# Fitting an antibody to a charged patch of ribonuclease P protein

A surface rich in lysine and arginine poses an awkward chemical problem. These side chains end in positive charges that are content in water, yet their stems are largely hydrocarbon. Mix in some acidic residues and exposed backbone, and a binder must satisfy charge, shape and hydrogen bonding at once.

Our target, the protein component of ribonuclease P from Rhizobiaceae, offers such a site. The binder is an antibody Fv, and each mutant makes one swap in the best design so far. All structures and changes in binding here come from computation, and none has been measured.

Target sequence: MSEEDNKKPVGRLKSRSQFLVVRNGERRKGPLFLLEVLNRNDVTLIPRIGFTVTKKQGDAVRRNRIRRRLKEAVRLSAKKILKPGHDYVIIAKRDVLFASFEDLCTHFIERVN

Starting antibody: VH: EVQLVESGGGLVQPDGSLRLSCAVSGYSIKIYLDINWIRQTPGKGLEWVASVGSYGSTDYNPSVKGRITISRDGSKNTFYLQMNSLRAEDTAVYYCAKSAIGDGIEFLDVWGQGTLVTVSS VL: DIQLTQSPSSLSASVGDRVTITCRASKSVGNNISNFLNWYQQKPGRAPKLLIYAASTLQSGVPSRFSGSGSGTDFTLTISSLQPEDFATYYCQQSLLDDFTFGQGTKVEIK

A model of the two together, with the target as the first chain:
């Protein structure tokens, strides 16, 4: 199997309506975030992922750092583990700032599976 | 197997301070262990006070914000609740309780026996 | 903030009775798939003890006479045949938000 067979595209959720629809899916709470998963029931669709960091988690600088750490962890593993036809939303907790990067990736993989 | 033991309760005057401890045995607090402080009064029932996550982040009930600090010491496998500027409404039994996750849902699976804090005027 | 209201606040029952306790959330704590609603039992002078998590999943070691159901905002704890050791206060609790809230409790007393 070539590496290209494992490098499927991953889209992004960006609109409020997209995020609201995913909220009706399965919710999986973990130590670093809450994961919402919606099966769109069409395996031809690329998986999509979105990120939410609420104002409760800190000021703008802190929130941006949380987003960057999560986006990088997801970038490294999402193409391998995200399922076609599914939308995912990560709702971050403040511990994202303090966990090691390796732990972020591990927790992300565990919640998706 | 996992056990939590609270200590440090007692009688204190209004505007005084007290530090509660939650000693953990049978489990390392290094990974996947979130601790919550829950208090109980006859009038208000069970009320969440504060939480500390496995990586050290903290959250507080707005009713205690600015007066209470939760912390941990991994080397002693112990969590602390520092309470300052105490008021009569802080009189309660204080529990520490461990978070667990099953089927993606968080719940409190292990509780300590509680420690009584009495604030008298 | 999510407020939880239990009904009834107290009840009297005999050994062998079927007991039903309800918990209503002011905002949804779940859906048909995931429900962040847990049940605890507390005896006098003791800490609360987990009975049910995720609305309907029994904690290890909890007798099968306890069951939970419901989704969204309306949840039920049922004891199918009350035993002497079940006389206690029962609390529901939401864990969707990090600031947990509890119901006011339902005291189950011997008739």

Residues are numbered sequentially along each chain, without an antibody numbering scheme.

## Heavy-chain G102L

Problem: What happens when leucine replaces Gly102 in CDR-H3?

Solution: Predicted affinity rises, and G102L is carried forward. Neither residue keeps a lasting contact with the target. Elsewhere, heavy-chain Tyr32 stops resting against target His107, and light-chain Ser34 against target Arg27. These contacts do not explain the gain, though replacing a flexible glycine may steady the loop.

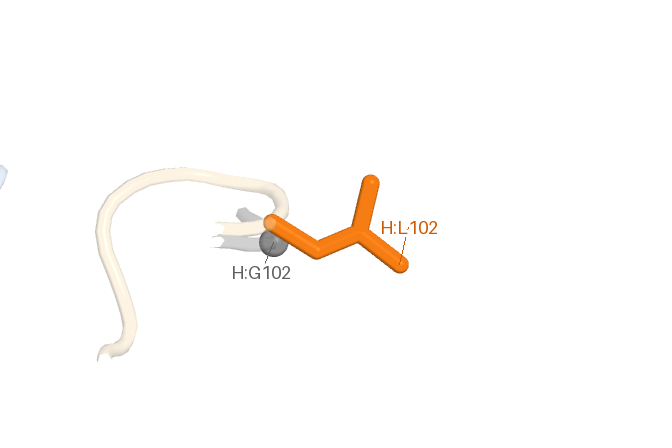
Heavy-chain G102L has no target residue near enough to draw; close-ups show the old side chain in gray, the new one in orange and target residues in blue. These views use one predicted model apiece and draw its polar contacts as dashes; a bond that most other predictions lack is treated as absent in the text.

## Light-chain S95T

Problem: Does CDR-L3 accept threonine in place of Ser95?

Solution: The mutant ranks lower, so serine stays. Both residues hydrogen-bond to target Lys29 through their own backbone. With that bond intact, the cause is unclear; threonine's extra methyl group may suit the loop less well.

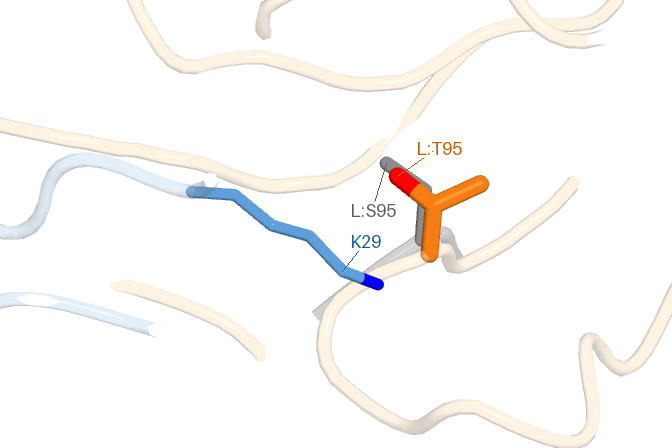
Light-chain S95T is shown with target Lys29.

## Light-chain S34D

Problem: How does aspartate fare at Ser34 of CDR-L1?

Solution: Predicted affinity falls sharply, and the swap is dropped. Serine hydrogen-bonds to the backbone of target Arg27. Aspartate keeps that bond and lies against Arg27 and Glu26, but this puts its negative charge close to the glutamate's. Repulsion is the likely cost: even a broadly basic site has acidic spots.

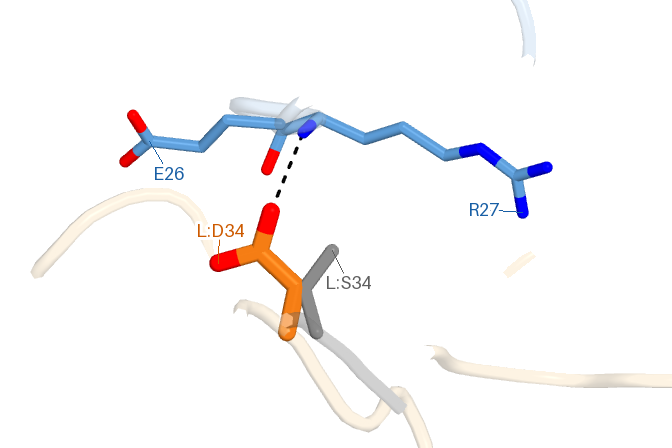
Light-chain S34D is shown with target Glu26 and Arg27.

## Light-chain F36V

Problem: What if Phe36 in CDR-L1 shrinks to valine?

Solution: The modelled interaction gets much weaker, and phenylalanine stays. Its ring lies against target Arg27 and Lys29, whereas valine holds neither, probably for lack of reach.

The interface also shifts. Heavy-chain Thr58 loses its backbone hydrogen bond to target Arg94, light-chain Asp98 loses its salt bridge to Lys29, and heavy-chain Asp34 nears the like-charged target Asp95. New contacts from light-chain Leu97 to target Lys29 and Ile91 evidently do not compensate.

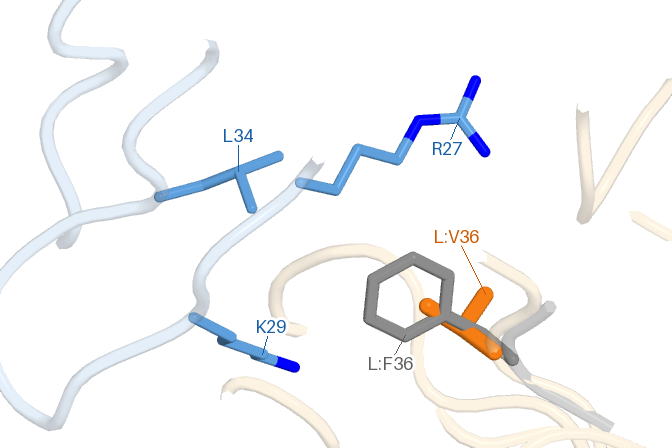
Light-chain F36V is shown with target Arg27, Lys29 and Leu34.

## Heavy-chain G104H

Problem: What does histidine do in place of Gly104 in CDR-H3?

Solution: The swap is computed to be favorable and joins G102L in the best design so far. Glycine offers only a backbone-to-backbone hydrogen bond with target Lys29. Histidine preserves it, settles against target Arg28 and Arg111, and hydrogen-bonds to Arg111. A flat, polar ring can both lie along an arginine and accept a hydrogen bond from it, which plausibly explains the gain.

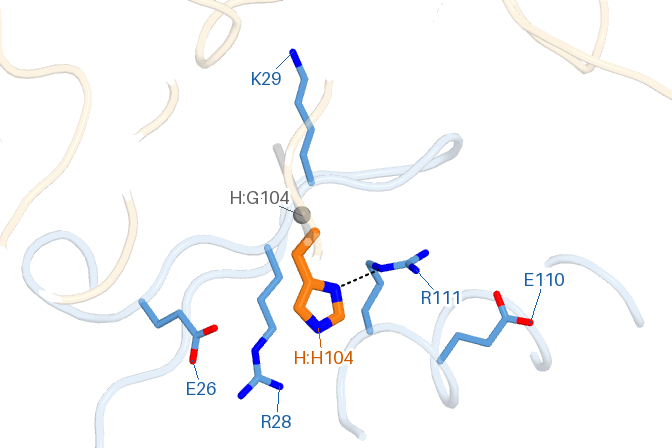
Heavy-chain G104H is shown with target Glu26, Arg28, Lys29, Glu110 and Arg111.

## Heavy-chain S57A

Problem: What follows when Ser57 in CDR-H2 becomes alanine?

Solution: Predicted affinity holds about level, and serine is retained. Alanine still nestles against target Arg94, Asp95 and Phe98 and keeps the backbone hydrogen bond to Asp95. The hydroxyl's bond to Asp95 disappears, as does the bond from heavy-chain His104 to target Arg111. Neither seems essential, perhaps because water can satisfy the same groups.

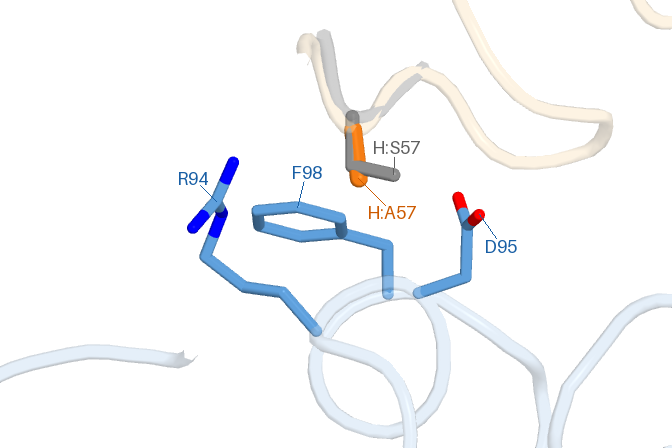
Heavy-chain S57A is shown with target Arg94, Asp95 and Phe98.

## Heavy-chain G53A

Problem: How does CDR-H2 respond to alanine at Gly53?

Solution: Predicted affinity decreases, so glycine remains. Either residue only grazes target Asp95, and light-chain Ser34 regains its close fit against target Arg27. Nothing there accounts for the loss. Glycine may allow a loop shape that a methyl group disturbs.

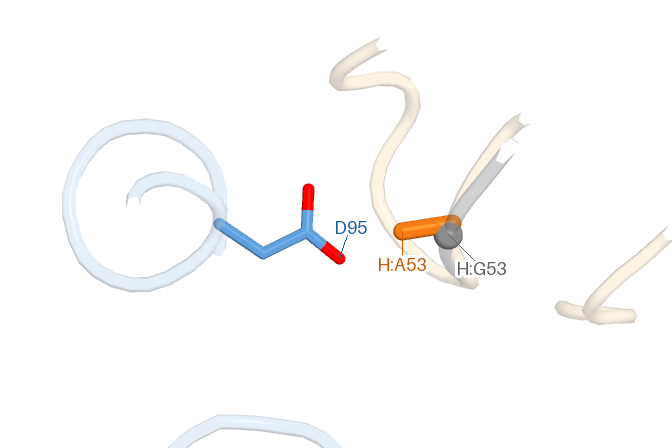
Heavy-chain G53A is shown with target Asp95.

## Heavy-chain S54N

Problem: Next door, what comes of exchanging Ser54 for asparagine?

Solution: The mutant ranks about the same and is not adopted. Both residues hydrogen-bond to target Asp95 through the backbone, which may be why the choice between these polar side chains matters little.

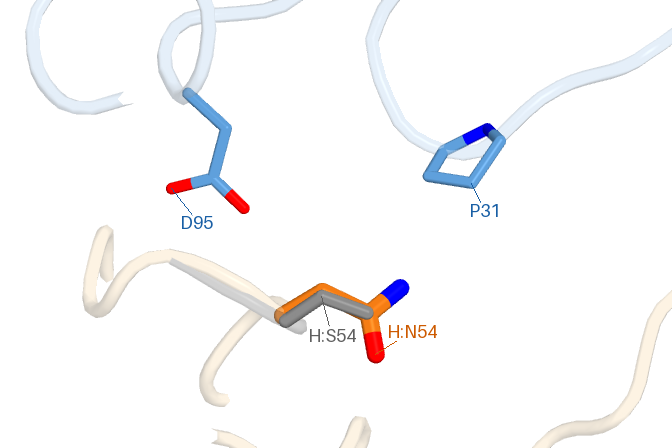
Heavy-chain S54N is shown with target Pro31 and Asp95.

## Light-chain F36W

Problem: How does tryptophan compare with Phe36 in CDR-L1?

Solution: It ranks far lower and is discarded. The larger ring still meets target Arg27 but gives up Lys29. Heavy-chain Ile101 also loses touch with target Pro31, while hydrogen bonds vanish between heavy-chain His104 and target Arg111 and between light-chain Ser34 and the Arg27 backbone. The extra bulk seems to unsettle the surrounding fit.

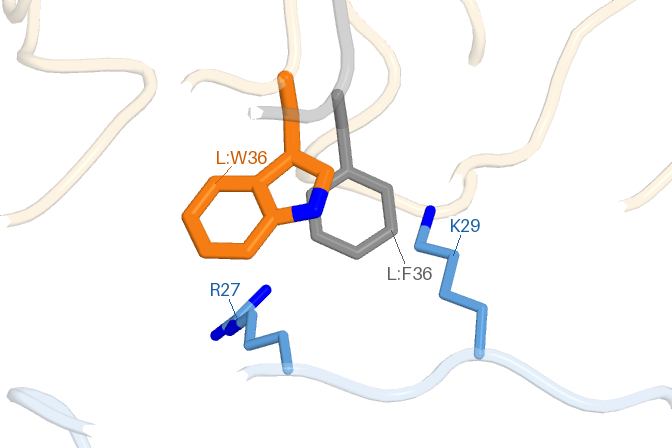
Light-chain F36W is shown with target Arg27 and Lys29.

## Heavy-chain D59E

Problem: What is the effect of lengthening Asp59 in CDR-H2 to glutamate?

Solution: The modelled interaction is essentially unchanged, and aspartate stays. Aspartate forms a salt bridge with target Lys56, and glutamate reaches target Arg94 as well. The added pairing may barely repay the cost of drawing charged groups out of water.

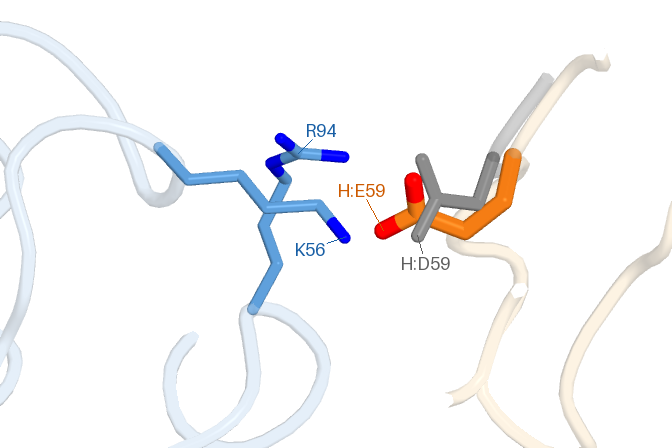
Heavy-chain D59E is shown with target Lys56 and Arg94.

## Heavy-chain E106Q

Problem: What happens when Glu106 in CDR-H3 becomes neutral glutamine?

Solution: Predicted affinity hardly moves, and the swap is set aside. The salt bridge to target Lys29 becomes a hydrogen bond, with the side chain still alongside the lysine. Heavy-chain Asp59 also picks up a salt bridge to target Arg94. A polar partner for Lys29 appears to be enough at this position.

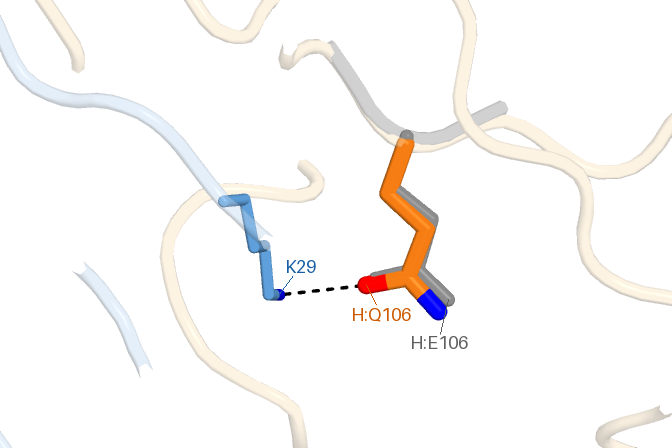
Heavy-chain E106Q is shown with target Lys29.

## Light-chain N31H

Problem: How does histidine perform at Asn31 of CDR-L1?

Solution: The ranking stays about even, so asparagine is kept. Its hydrogen bonds to the backbone of target Asn24 and Gly25 give way to a ring resting against target Glu26. Light-chain Ile33 leaves Gly25, and heavy-chain Asp59 pairs with target Arg94. The gains and losses may simply cancel.

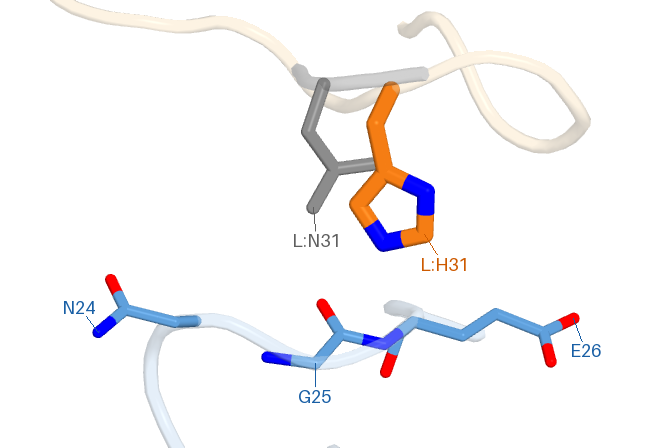
Light-chain N31H is shown with target Asn24, Gly25 and Glu26.

## Heavy-chain I101F

Problem: What does phenylalanine bring in place of Ile101 in CDR-H3?

Solution: Predicted affinity increases, and I101F enters the best design so far. Both side chains cover target Lys29, Gly30 and Pro31, but a broad ring may fit better over the lysine stem, bare glycine and proline.

Salt bridges also appear from heavy-chain Asp59 to target Arg94 and from light-chain Asp99 to target Lys56. The former also turns up in mutants with unchanged predicted affinity, so it is unlikely to explain the gain alone.

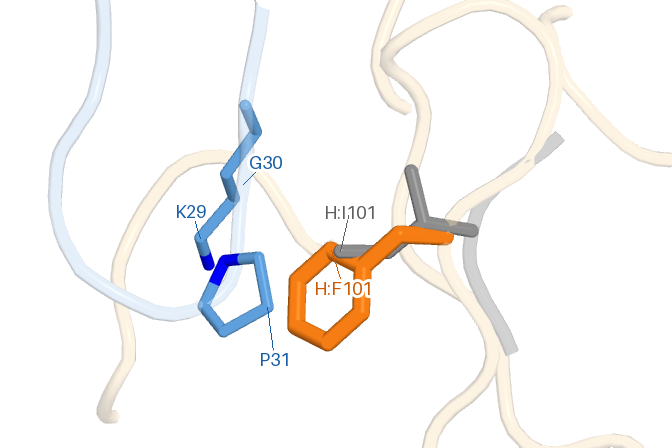
Heavy-chain I101F is shown with target Lys29, Gly30 and Pro31.

## Heavy-chain F101Q

Problem: What if the new Phe101 is exchanged for glutamine?

Solution: The swap is computed to be strongly unfavorable, and phenylalanine remains. Glutamine touches target Gly30 and Pro31 but lets go of Lys29. Heavy-chain Asp59 loses its bridge to target Arg94, while light-chain Asp98 moves against target Lys93. Taken with isoleucine, this suggests a patch that prefers a nonpolar cover.

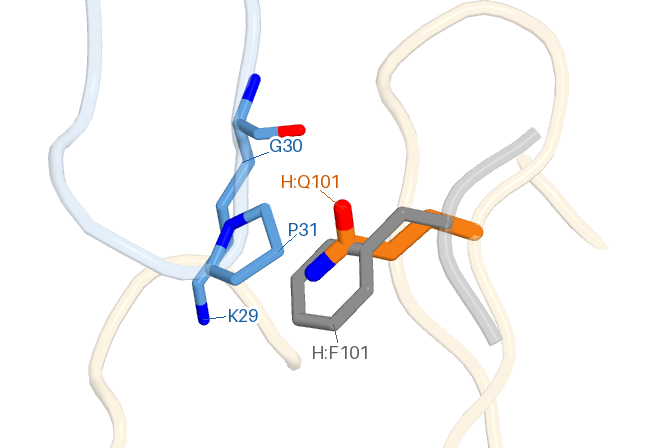
Heavy-chain F101Q is shown with target Lys29, Gly30 and Pro31.

## Light-chain F36Y

Problem: What does one added hydroxyl do when Phe36 in CDR-L1 becomes tyrosine?

Solution: Predicted affinity drops steeply, and the mutant is left behind. Tyrosine stays against target Arg27 and hydrogen-bonds to its backbone, but loses Lys29. Heavy-chain Tyr55 and His104 lose their hydrogen bonds to target His107 and Arg111, respectively. Heavy-chain Asp59 switches from target Arg94 to Lys56, and light-chain Leu97 gains a backbone bond to Lys29.

Valine, tryptophan and tyrosine all forfeit contact with Lys29, suggesting that phenylalanine's particular fit is what matters.

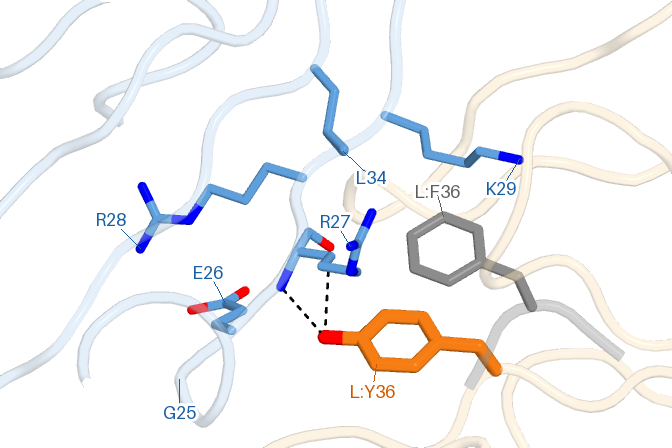
Light-chain F36Y is shown with target Gly25, Glu26, Arg27, Arg28, Lys29 and Leu34.

## Heavy-chain I105V

Problem: Does trimming Ile105 in CDR-H3 to valine make a difference?

Solution: The mutant ranks roughly level, and isoleucine stays. Both residues merely brush target Lys29, so the missing carbon probably contributes little to the interface.

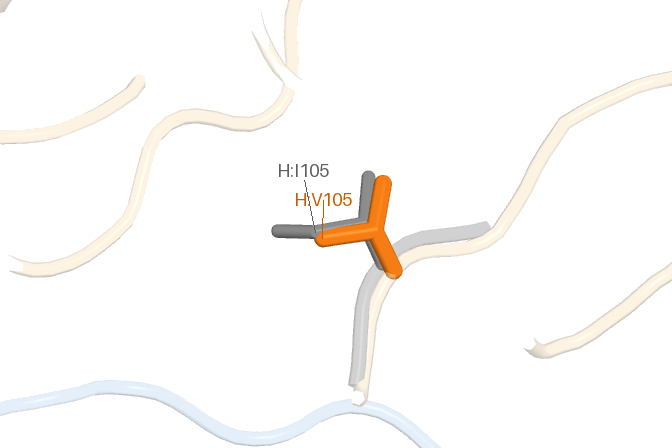
Heavy-chain I105V is shown with no target residue near enough to draw.

## The resulting design

The overall best carries heavy-chain I101F, G102L and G104H, all in CDR-H3. It ranks far higher than the starting antibody, and its interface is predicted with confidence.

Final sequence: VH: EVQLVESGGGLVQPDGSLRLSCAVSGYSIKIYLDINWIRQTPGKGLEWVASVGSYGSTDYNPSVKGRITISRDGSKNTFYLQMNSLRAEDTAVYYCAKSAFLDHIEFLDVWGQGTLVTVSS VL: DIQLTQSPSSLSASVGDRVTITCRASKSVGNNISNFLNWYQQKPGRAPKLLIYAASTLQSGVPSRFSGSGSGTDFTLTISSLQPEDFATYYCQQSLLDDFTFGQGTKVEIK

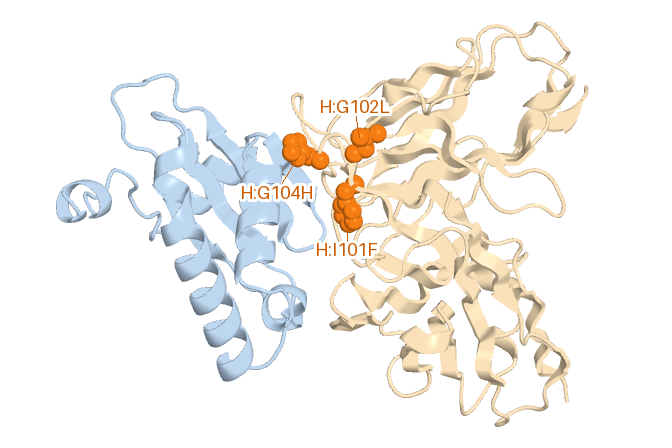
The final complex shows the target in pale blue, the binder in pale orange and the side chains changed from the start as orange spheres.

## What this target wants

The predictions favor close cover of the target from Arg27 to Pro31, centered on Lys29. That means phenylalanine at light-chain 36, a nonpolar ring at heavy-chain 101, and histidine at heavy-chain 104 beside target Arg28 and Arg111. Heavy-chain 106 can meet Lys29 with an acid or an amide. Leucine is preferred to glycine at heavy-chain 102, apparently indirectly.

CDR-H2 supplies the other modelled anchor. Heavy-chain residues 54 to 57 direct backbone hydrogen bonds at target Asp95, with some side-chain freedom at 54 and 57. Heavy-chain Tyr55, never varied, lies against target Leu32, Phe98 and Ala99 and hydrogen-bonds to Asp103 and His107.

The predictions argue against an acid at light-chain 34 near target Glu26, a polar side chain at heavy-chain 101, and a smaller, larger or hydroxylated replacement for light-chain Phe36. They also favor leaving heavy-chain Gly53 and light-chain Ser95 alone. For all this site's charge, a well-fitted side chain is expected to do more than an extra salt bridge.